# Changes to a minibinder against Protein Shroom3-like

The target was Protein Shroom3-like from Lophotrochozoa, possibly a single domain of it.

Target sequence: MTEGSRRLEVRALEVVLKGGSPWGFSLKGGAEIRSALTVSKVEPDGKANGLLEAGDILLSINDVHCRSRAEAIQLVKSAFNTLTLTVWR

Starting binder sequence: SNTLVFDEENLKLLKGLPDEELNYLAEILVTIYKRRREKLSKDQKEIIKEFLKEFIKLMKERGKYKEYKKQIKKYKKVIKKIEKEEKQ

Computed backbone of the complex, before any changes:
């Protein structure tokens, strides 16, 4: 068995929500407060249930990278029927 | 899809990054540490600890320690927690 270098990998996951708002999740943190932008809550009866998880780190919304909570909120609001998120879990 | 890799070679490249990028990566690592906890290997925890120590060192060298004091306080707590786990 070859011993490799110490490493930590953080892989991205693509999450697709359909059907339009409300999407059923909340965000917290963000670059405005020098923190990671993360999913804070997932509504149990919402469209994100089973697809997003609290603690997911938001990387992009509809292929737009965002670290700002304010920008992310605007990107979510401008989505129509499909919200595609890339997260680090 | 984007994969972040933290290894010994990438740690050496940190000196070239802007403060905001270093802060972002440190916040990612802290979030991962808190979420994965015991699922992280000893080596993975060591990578996190080394990055956070390097972040603090670089902010001091750049005259930015005060600007990131809240984050540094948080990172020091994570470093101490990892060090305790190493002694168990």
């Amino acid at each position: 068995m070859t011993e490799g270098s110490r490493r930590l990998e953080v892989r991205a996951l693509e999450v697709v929500l359909k059907g339009g708002s409300p999407w059923g999740f909340s965000l917290k943190g963000g670059a405005e407060i020098r923190s990671a932008l993360t999913v804070s809550k997932v509504e149990p009866d919402g469209k994100a249930n089973g697809l997003l998880e609290a603690g997911d780190i938001l990387l992009s919304i509809n292929d737009v990278h965002c670290r700002s909570r304010a920008e992310a909120i605007q990107l979510v609001k401008s989505a129509f029927n499909t919200l595609t998120l890339t997260v680090w879990r | 899809s984007n994969t972040l890799v933290f290894d010994e070679e990438n740690l050496k490249l940190l000196k070239g990054l802007p403060d905001e990028e270093l802060n972002y990566l440190a916040e990612i690592l802290v979030t991962i540490y808190k979420r994965r906890r015991e699922k992280l290997s000893k080596d993975q925890k060591e990578i996190i600890k080394e990055f956070l120590k390097e972040f603090i060192k670089l902010m001091k060298e750049r005259g930015k320690y005060k600007e990131y004091k809240k984050q540094i306080k948080k990172y020091k707590k994570v470093i101490k927690k990892i060090e305790k786990e190493e002694k168990q």

All structures and binding outcomes below were computed predictions, and none was measured in an experiment.

## F6Q/E67V

The starting binder served as the first template. Its strand residue Phe6 lay against target Leu8, their backbones hydrogen-bonded, while Glu67 in helix 4 formed a salt bridge with target Arg34. The predicted grip of the F6Q/E67V variant neither tightened nor loosened, so the template stayed.

Both positions kept their backbone hydrogen bonds but lost the packing, and the salt bridge disappeared. Those side-chain contacts seemed dispensable, although gains elsewhere may have compensated.

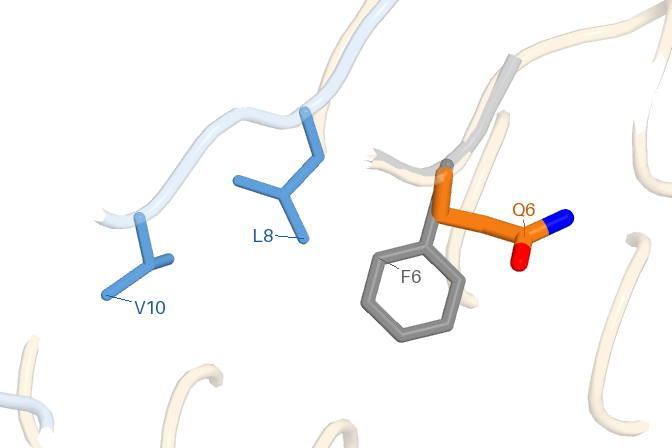
F6Q beside target Leu8 and Val10, with the old side chain gray, the new one orange and target residues blue. The close-ups each come from a single predicted structure, whose polar contacts are dashed; a bond that most other predictions lack is treated as absent in the text.

## I28F/L29V

In binder helix 2, Ile28 rested on target Ile57 and Trp88, and Leu29 only grazed target Leu8. When I28F/L29V was modeled, the complex was essentially unaffected, and the template was kept.

Phe28 retained both partners and also reached target Val10, while Val29 made no lasting contact. This hydrophobic patch apparently had room for a ring without rewarding it.

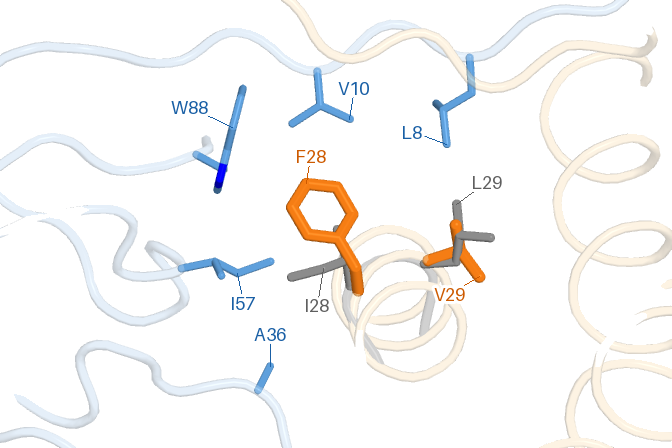
I28F/L29V with target Leu8, Val10, Ala36, Ile57 and Trp88.

## V5Y/D43G

Val5 in the binder's strand brushed target Arg7, Leu8 and Glu9, and Asp43 in helix 3 leaned on target Arg6. V5Y/D43G had a neutral influence on predicted binding and was not carried forward.

Tyr5 settled against target Arg7 and Glu9, whereas Gly43, lacking a side chain, scarcely reached Arg6. Gain and loss may have canceled, or neither mattered much.

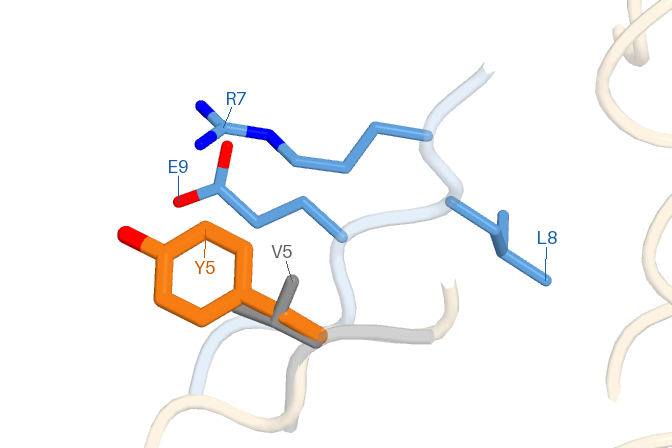
V5Y with target Arg7, Leu8 and Glu9.

## L4P/E67R

Leu4 in the binder's strand shared a backbone hydrogen bond with target Val10 and touched Trp88, while binder Glu67 paired with target Arg34. The computed verdict on L4P/E67R was that it strongly destabilized binding, and it was dropped.

Pro4 kept the backbone bond, but binder Phe6 and Tyr24 lost their packing against target Leu8 and Trp88, respectively. Arg67 put a positive charge beside target Arg34. Proline's poor fit in strands and charge repulsion were both plausible causes, which this variant could not separate.

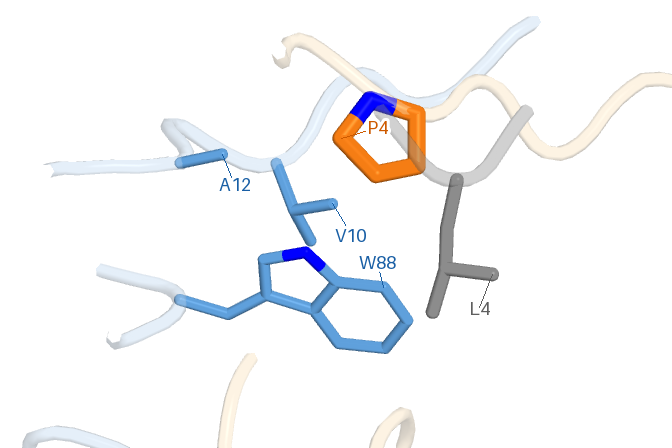
L4P with target Val10, Ala12 and Trp88.

## T3Y/Q71W

Thr3, in the loop before the binder's strand, made glancing contact with target Glu9, Val10 and Arg11, and Gln71 in helix 4 lay against target Arg34. The prediction was that T3Y/Q71W, if made, would compromise binding, so the template stood.

Tyr3 packed against target Glu9 and Arg11, and Trp71 added a hydrogen bond to the backbone of target Arg34. However, binder Asn2 and Tyr24 lost contacts with target Trp88, as did binder Glu27 with target Ala36. The bulky rings may have shifted the overall fit.

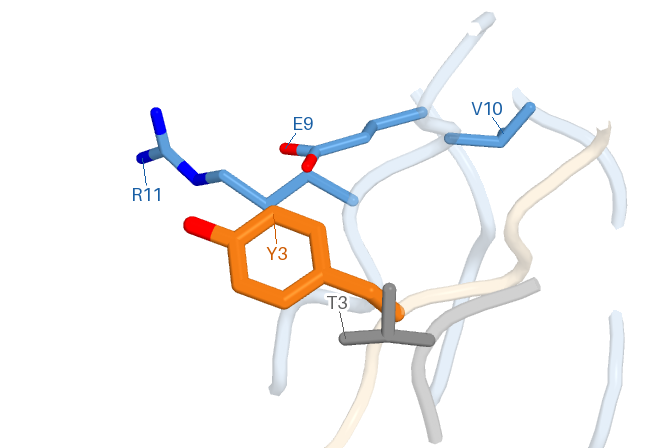
T3Y with target Glu9, Val10 and Arg11.

## L4Y/Q71P

Binder Leu4 sat against target Trp88 and bonded to the Val10 backbone, and binder Gln71 touched target Arg34. The modeled grip of the L4Y/Q71P variant loosened, and it was set aside.

Tyr4 preserved the leucine's contacts, while Pro71 hardly met target Arg34. Proline lacks the backbone amide hydrogen that a helix uses, so it may have disturbed helix 4, though a cost from the larger tyrosine could not be excluded.

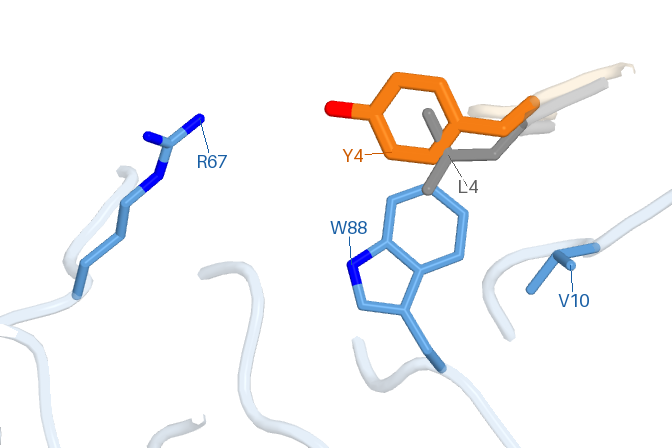
L4Y with target Val10, Arg67 and Trp88.

## I28M/R36F

In binder helix 2, Ile28 contacted target Ile57 and Trp88, and Arg36 lightly touched target Leu8, Glu9, Val10 and Arg89. When I28M/R36F was modeled, the complex was greatly destabilized, and neither change was kept.

Met28 reached target Val10, Ile57 and Trp88, just as the tolerated Phe28 had, and Phe36 only skimmed target Arg89. These contacts did not explain so large a loss. Suspicion fell on removing Arg36, which had hydrogen-bonded to the Arg89 backbone in several other variants, but that change was not isolated.

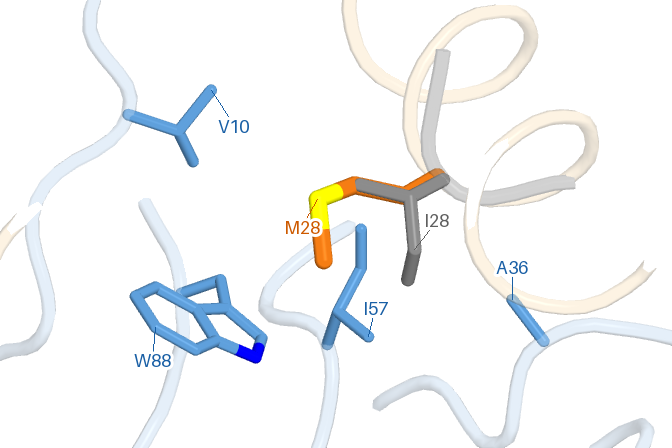
I28M with target Val10, Ala36, Ile57 and Trp88.

## E67Q/Q71E

Glu67 and Gln71 of binder helix 4 both pressed against target Arg34, with Glu67 supplying a salt bridge. E67Q/Q71E neither favored nor disfavored predicted binding, leaving the template unchanged.

Gln67 retained only its backbone hydrogen bond, and Glu71 touched the arginine without forming a replacement bridge. As with Val67, this suggested that the charge pair was optional.

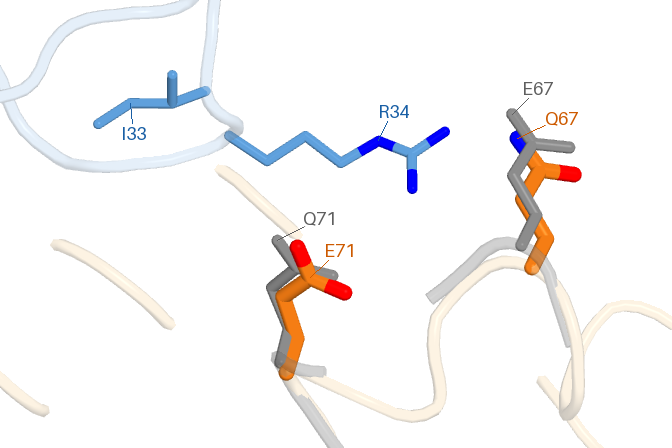
E67Q/Q71E with target Ile33 and Arg34.

## V5T/K81E

Binder Val5 lay just within reach of target Arg7, Leu8 and Glu9, and Lys81 in helix 4 had no stable target contact. The computed verdict on V5T/K81E was neutral for binding, and the template remained.

Thr5 rested against target Glu9, and Glu81 stayed off the interface. Threonine is branched like valine and suits strands, which probably made it an easy substitute.

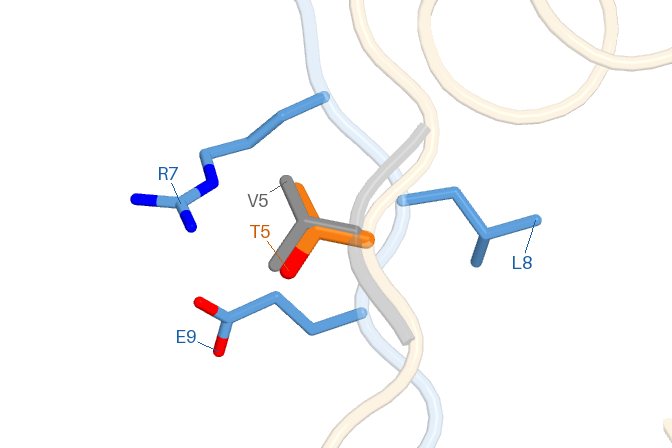
V5T with target Arg7, Leu8 and Glu9.

## E21R/I47E

Glu21 in binder helix 2 formed a salt bridge with target Arg67, and Ile47 in helix 3 packed against target Arg6. Had E21R/I47E been made, binding would probably have been severely compromised, according to the prediction, so it was discarded.

Arg21 lost the bridge and found no other partner, while Glu47 touched target Arg6 without a salt bridge. The charge reversal, the placement of a carboxylate at a hydrophobic position, or both could have been responsible.

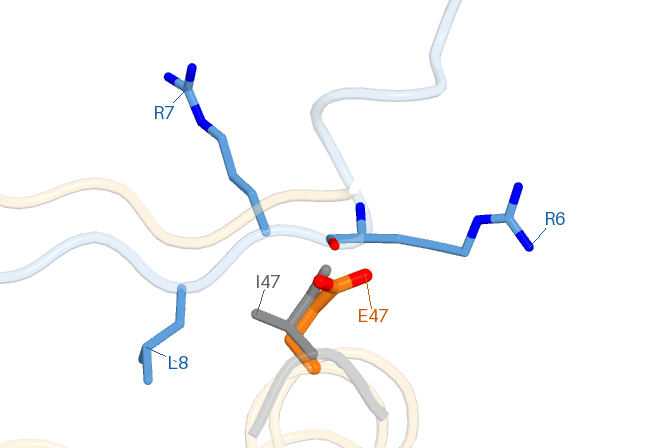
I47E with target Arg6, Arg7 and Leu8.

## R35K/E50F

Arg35 in binder helix 2 formed salt bridges with target Glu53 and Asp56 and hydrogen-bonded to the Gly55 backbone. Glu50 in helix 3 paired with target Arg6. The predicted grip of the R35K/E50F variant was about the same, and the template was retained.

Lys35 preserved both bridges and bonded to the backbone of target Ala54 instead, while Phe50 made only faint contact with Arg6. Keeping a positive charge at position 35 seemed sufficient, and the bridge from position 50 appeared expendable.

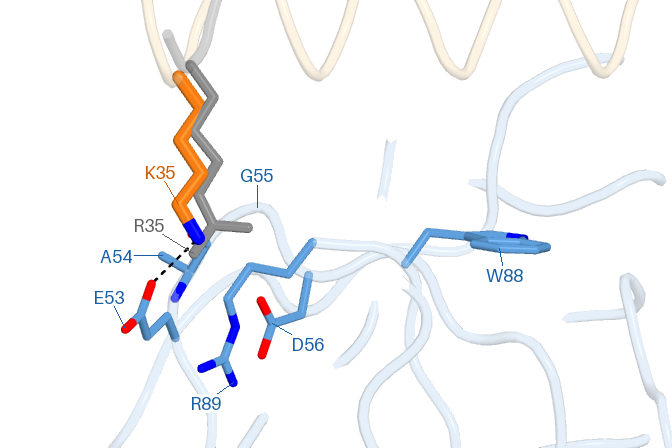
R35K with target Glu53, Ala54, Gly55, Asp56, Trp88 and Arg89.

## E27S/E46S

Glu27 in binder helix 2 lay along the target loop of Arg34, Ser35 and Ala36, and Glu46 in helix 3 scarcely reached target Arg6. When E27S/E46S was modeled, the complex was stabilized, and this variant became the template.

Ser27 hydrogen-bonded to the backbone of target Ala36, and Ser46 to target Arg6. Binder Lys74 also gained a bond to target Ser35, although binder Asn2 lost its backbone bond with target Ala12. Short hydroxyl side chains may have fitted these loops more closely than glutamates, but neither serine could be credited alone.

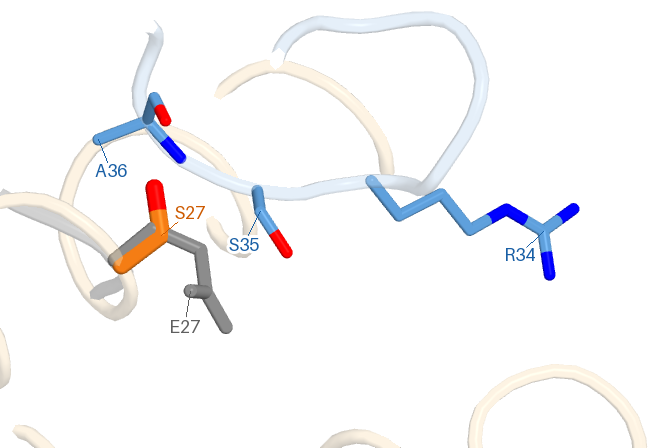
E27S with target Arg34, Ser35 and Ala36.

## N2Q/V5T

In the new template, loop residue Asn2 made a backbone hydrogen bond to target Trp88, and Val5 rested on target Arg7. N2Q/V5T had a neutral influence on computed binding and was not adopted.

Both contacts survived, and Gln2 restored the backbone bond with target Ala12. That bond, near the end of the binder chain, apparently contributed little.

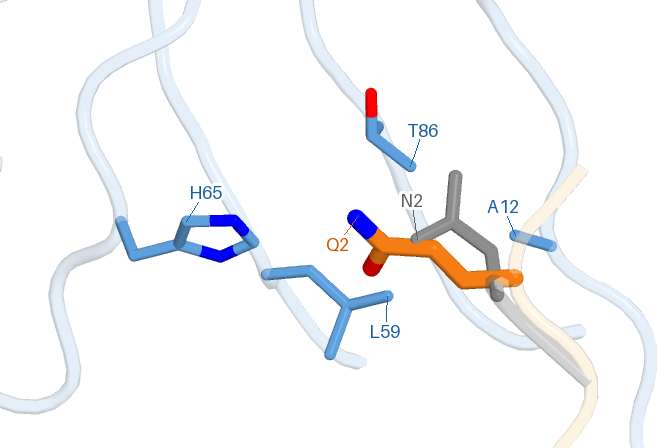
N2Q with target Ala12, Leu59, His65 and Thr86.

## R35Q/R36A

Binder Arg35 held target Glu53 and Asp56 through salt bridges, and its neighbor Arg36 now hydrogen-bonded to the backbone of target Arg89. The predicted verdict on R35Q/R36A was destabilizing for binding, so the template kept both arginines.

Gln35 merely touched target Gly55, Ala36 made no persistent contact, and binder Ile32 lost its packing against target Ile57. Set beside the tolerated Lys35, this suggested a need for positive charge near the acidic pair, although losing Arg36 could also have accounted for the decline.

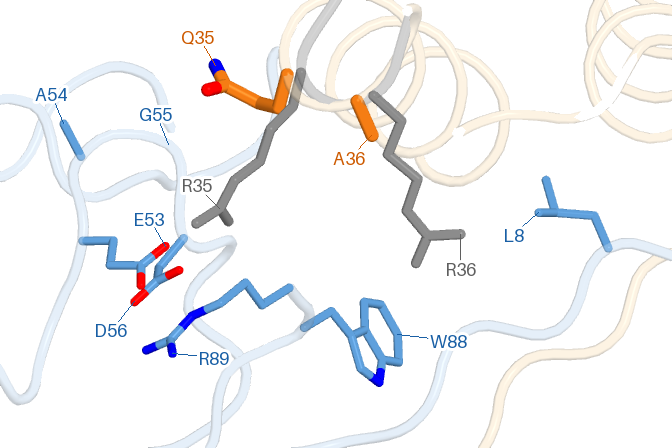
R35Q/R36A with target Leu8, Glu53, Ala54, Gly55, Asp56, Trp88 and Arg89.

## S27M/Q71Y

Binder Ser27 nestled against target Ser35 and Ala36, bonding to the latter's backbone, and binder Gln71 lay on target Arg34. If made, S27M/Q71Y was expected to compromise binding, and it was not carried forward.

Met27, lacking a hydroxyl, lost the hydrogen bond and touched only target Ser35. Tyr71 stayed against target Arg34, but binder Asn23 lost its bond to that residue's backbone, and binder Lys70 brought a like charge nearby. Either larger side chain may have spoiled the fit around this loop.

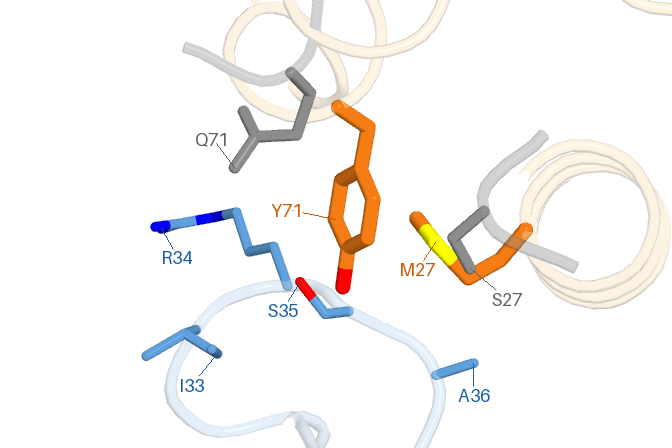
S27M/Q71Y with target Ile33, Arg34, Ser35 and Ala36.

## T3N/E50D

Binder Thr3 grazed target Glu9, Val10 and Arg11, and in this template Glu50 only brushed target Arg6. The predicted grip of the T3N/E50D variant tightened, and it became the template, with both serines retained.

Asn3 hydrogen-bonded to target Glu9 and the Ala12 backbone while packing against Glu9 and Arg11. Asp50 formed a salt bridge with target Arg6. A compact amide that both donates and accepts hydrogen bonds plausibly suited this polar stretch, but the shorter acid may have contributed too.

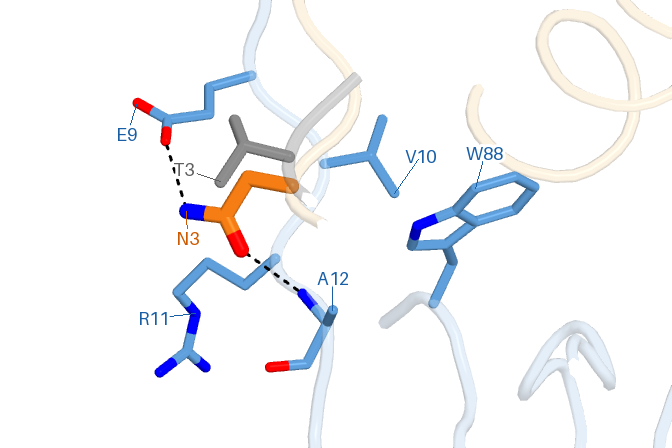
T3N with target Glu9, Val10, Arg11, Ala12 and Trp88.

## I47E/Q71W

Binder Ile47 now lay across target Arg6, Arg7 and Leu8, and binder Gln71 still touched target Arg34. When I47E/Q71W was modeled, the complex was sharply destabilized, and the template stayed.

Glu47 kept only a marginal contact with target Arg6, and binder Ser46 lost a hydrogen bond to that arginine. Trp71 bonded to the backbones of target Ile33 and Arg34. Both variants containing I47E fared far worse, suggesting a need for hydrophobic packing there, although Trp71 had also appeared in an earlier unfavorable variant.

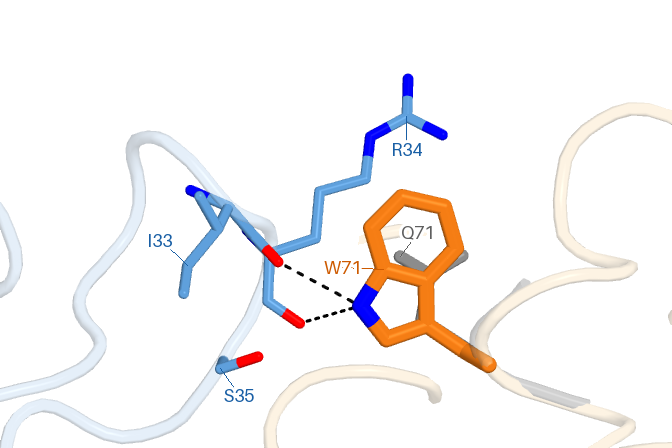
Q71W with target Ile33, Arg34 and Ser35.

## E8L/T31Q

Glu8 in binder helix 1 formed a salt bridge with target Arg6, and Thr31 in helix 2 sat against target Ile57. E8L/T31Q had a neutral influence on predicted binding and was not kept.

Binder Leu8 made no steady contact, while Gln31 retained target Ile57, reached Thr38 and hydrogen-bonded to the Gly55 backbone. These gains may have offset the lost bridge, or binder Asp50 may have made it redundant.

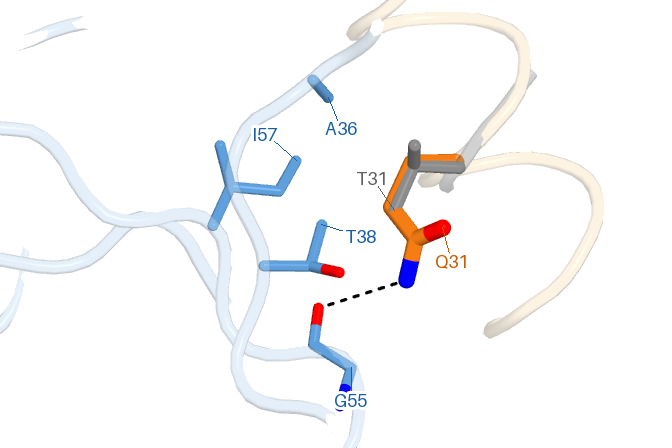
T31Q with target Ala36, Thr38, Gly55 and Ile57.

## The final design: T3N/E27S/E46S/E50D

The best design combined E27S/E46S with T3N/E50D. It was predicted to bind better than the starting binder, and its interface was modeled with confidence.

Final binder sequence: SNNLVFDEENLKLLKGLPDEELNYLASILVTIYKRRREKLSKDQKSIIKDFLKEFIKLMKERGKYKEYKKQIKKYKKVIKKIEKEEKQ

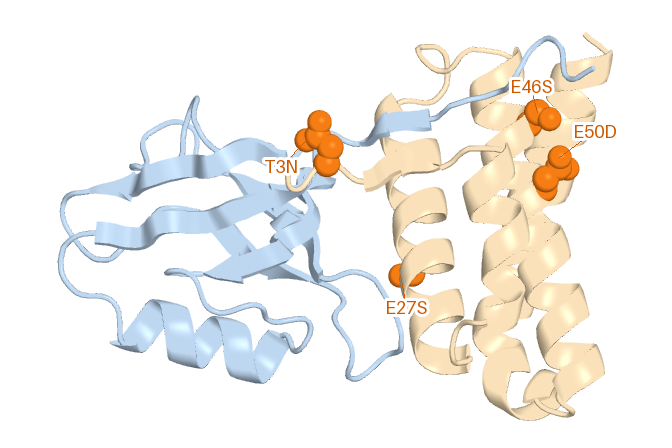
The whole final complex, with the target pale blue, the binder pale orange and the side chains changed by T3N/E27S/E46S/E50D as orange spheres.

## What the predictions favored against this target

Because changes came in pairs, the preferences at single positions remained inferences. The predictions favored a binder strand whose backbone, at positions 4 and 6, paired with target Val10 and Leu8, with leucine at position 4 against target Trp88. Hydrophobic binder residues at 28 and 32 covered target Val10, Ile57 and Trp88, while binder Ile47 and Ile48 covered target Leu8.

Around that core, the favored designs matched charges. Arginine or lysine at binder position 35 faced target Glu53 and Asp56, binder Glu21 faced target Arg67, and binder Asp50 faced target Arg6, while binder Arg36 bonded to the target backbone. Both predicted improvements brought in small polar side chains that made hydrogen bonds: serines at 27 and 46, and asparagine at 3. Binder positions 2, 5, 8, 31 and 43 tolerated the substitutions tried.

The predictions argued against glutamate at binder position 47, loss of Arg36 or of the charge at 35, and arginine at 21 or 67, where it would face a target arginine. They also disfavored variants with proline or tyrosine at 4, proline or an aromatic ring at 71, or a bulky residue at 3 or 27, even where the larger side chain added contacts.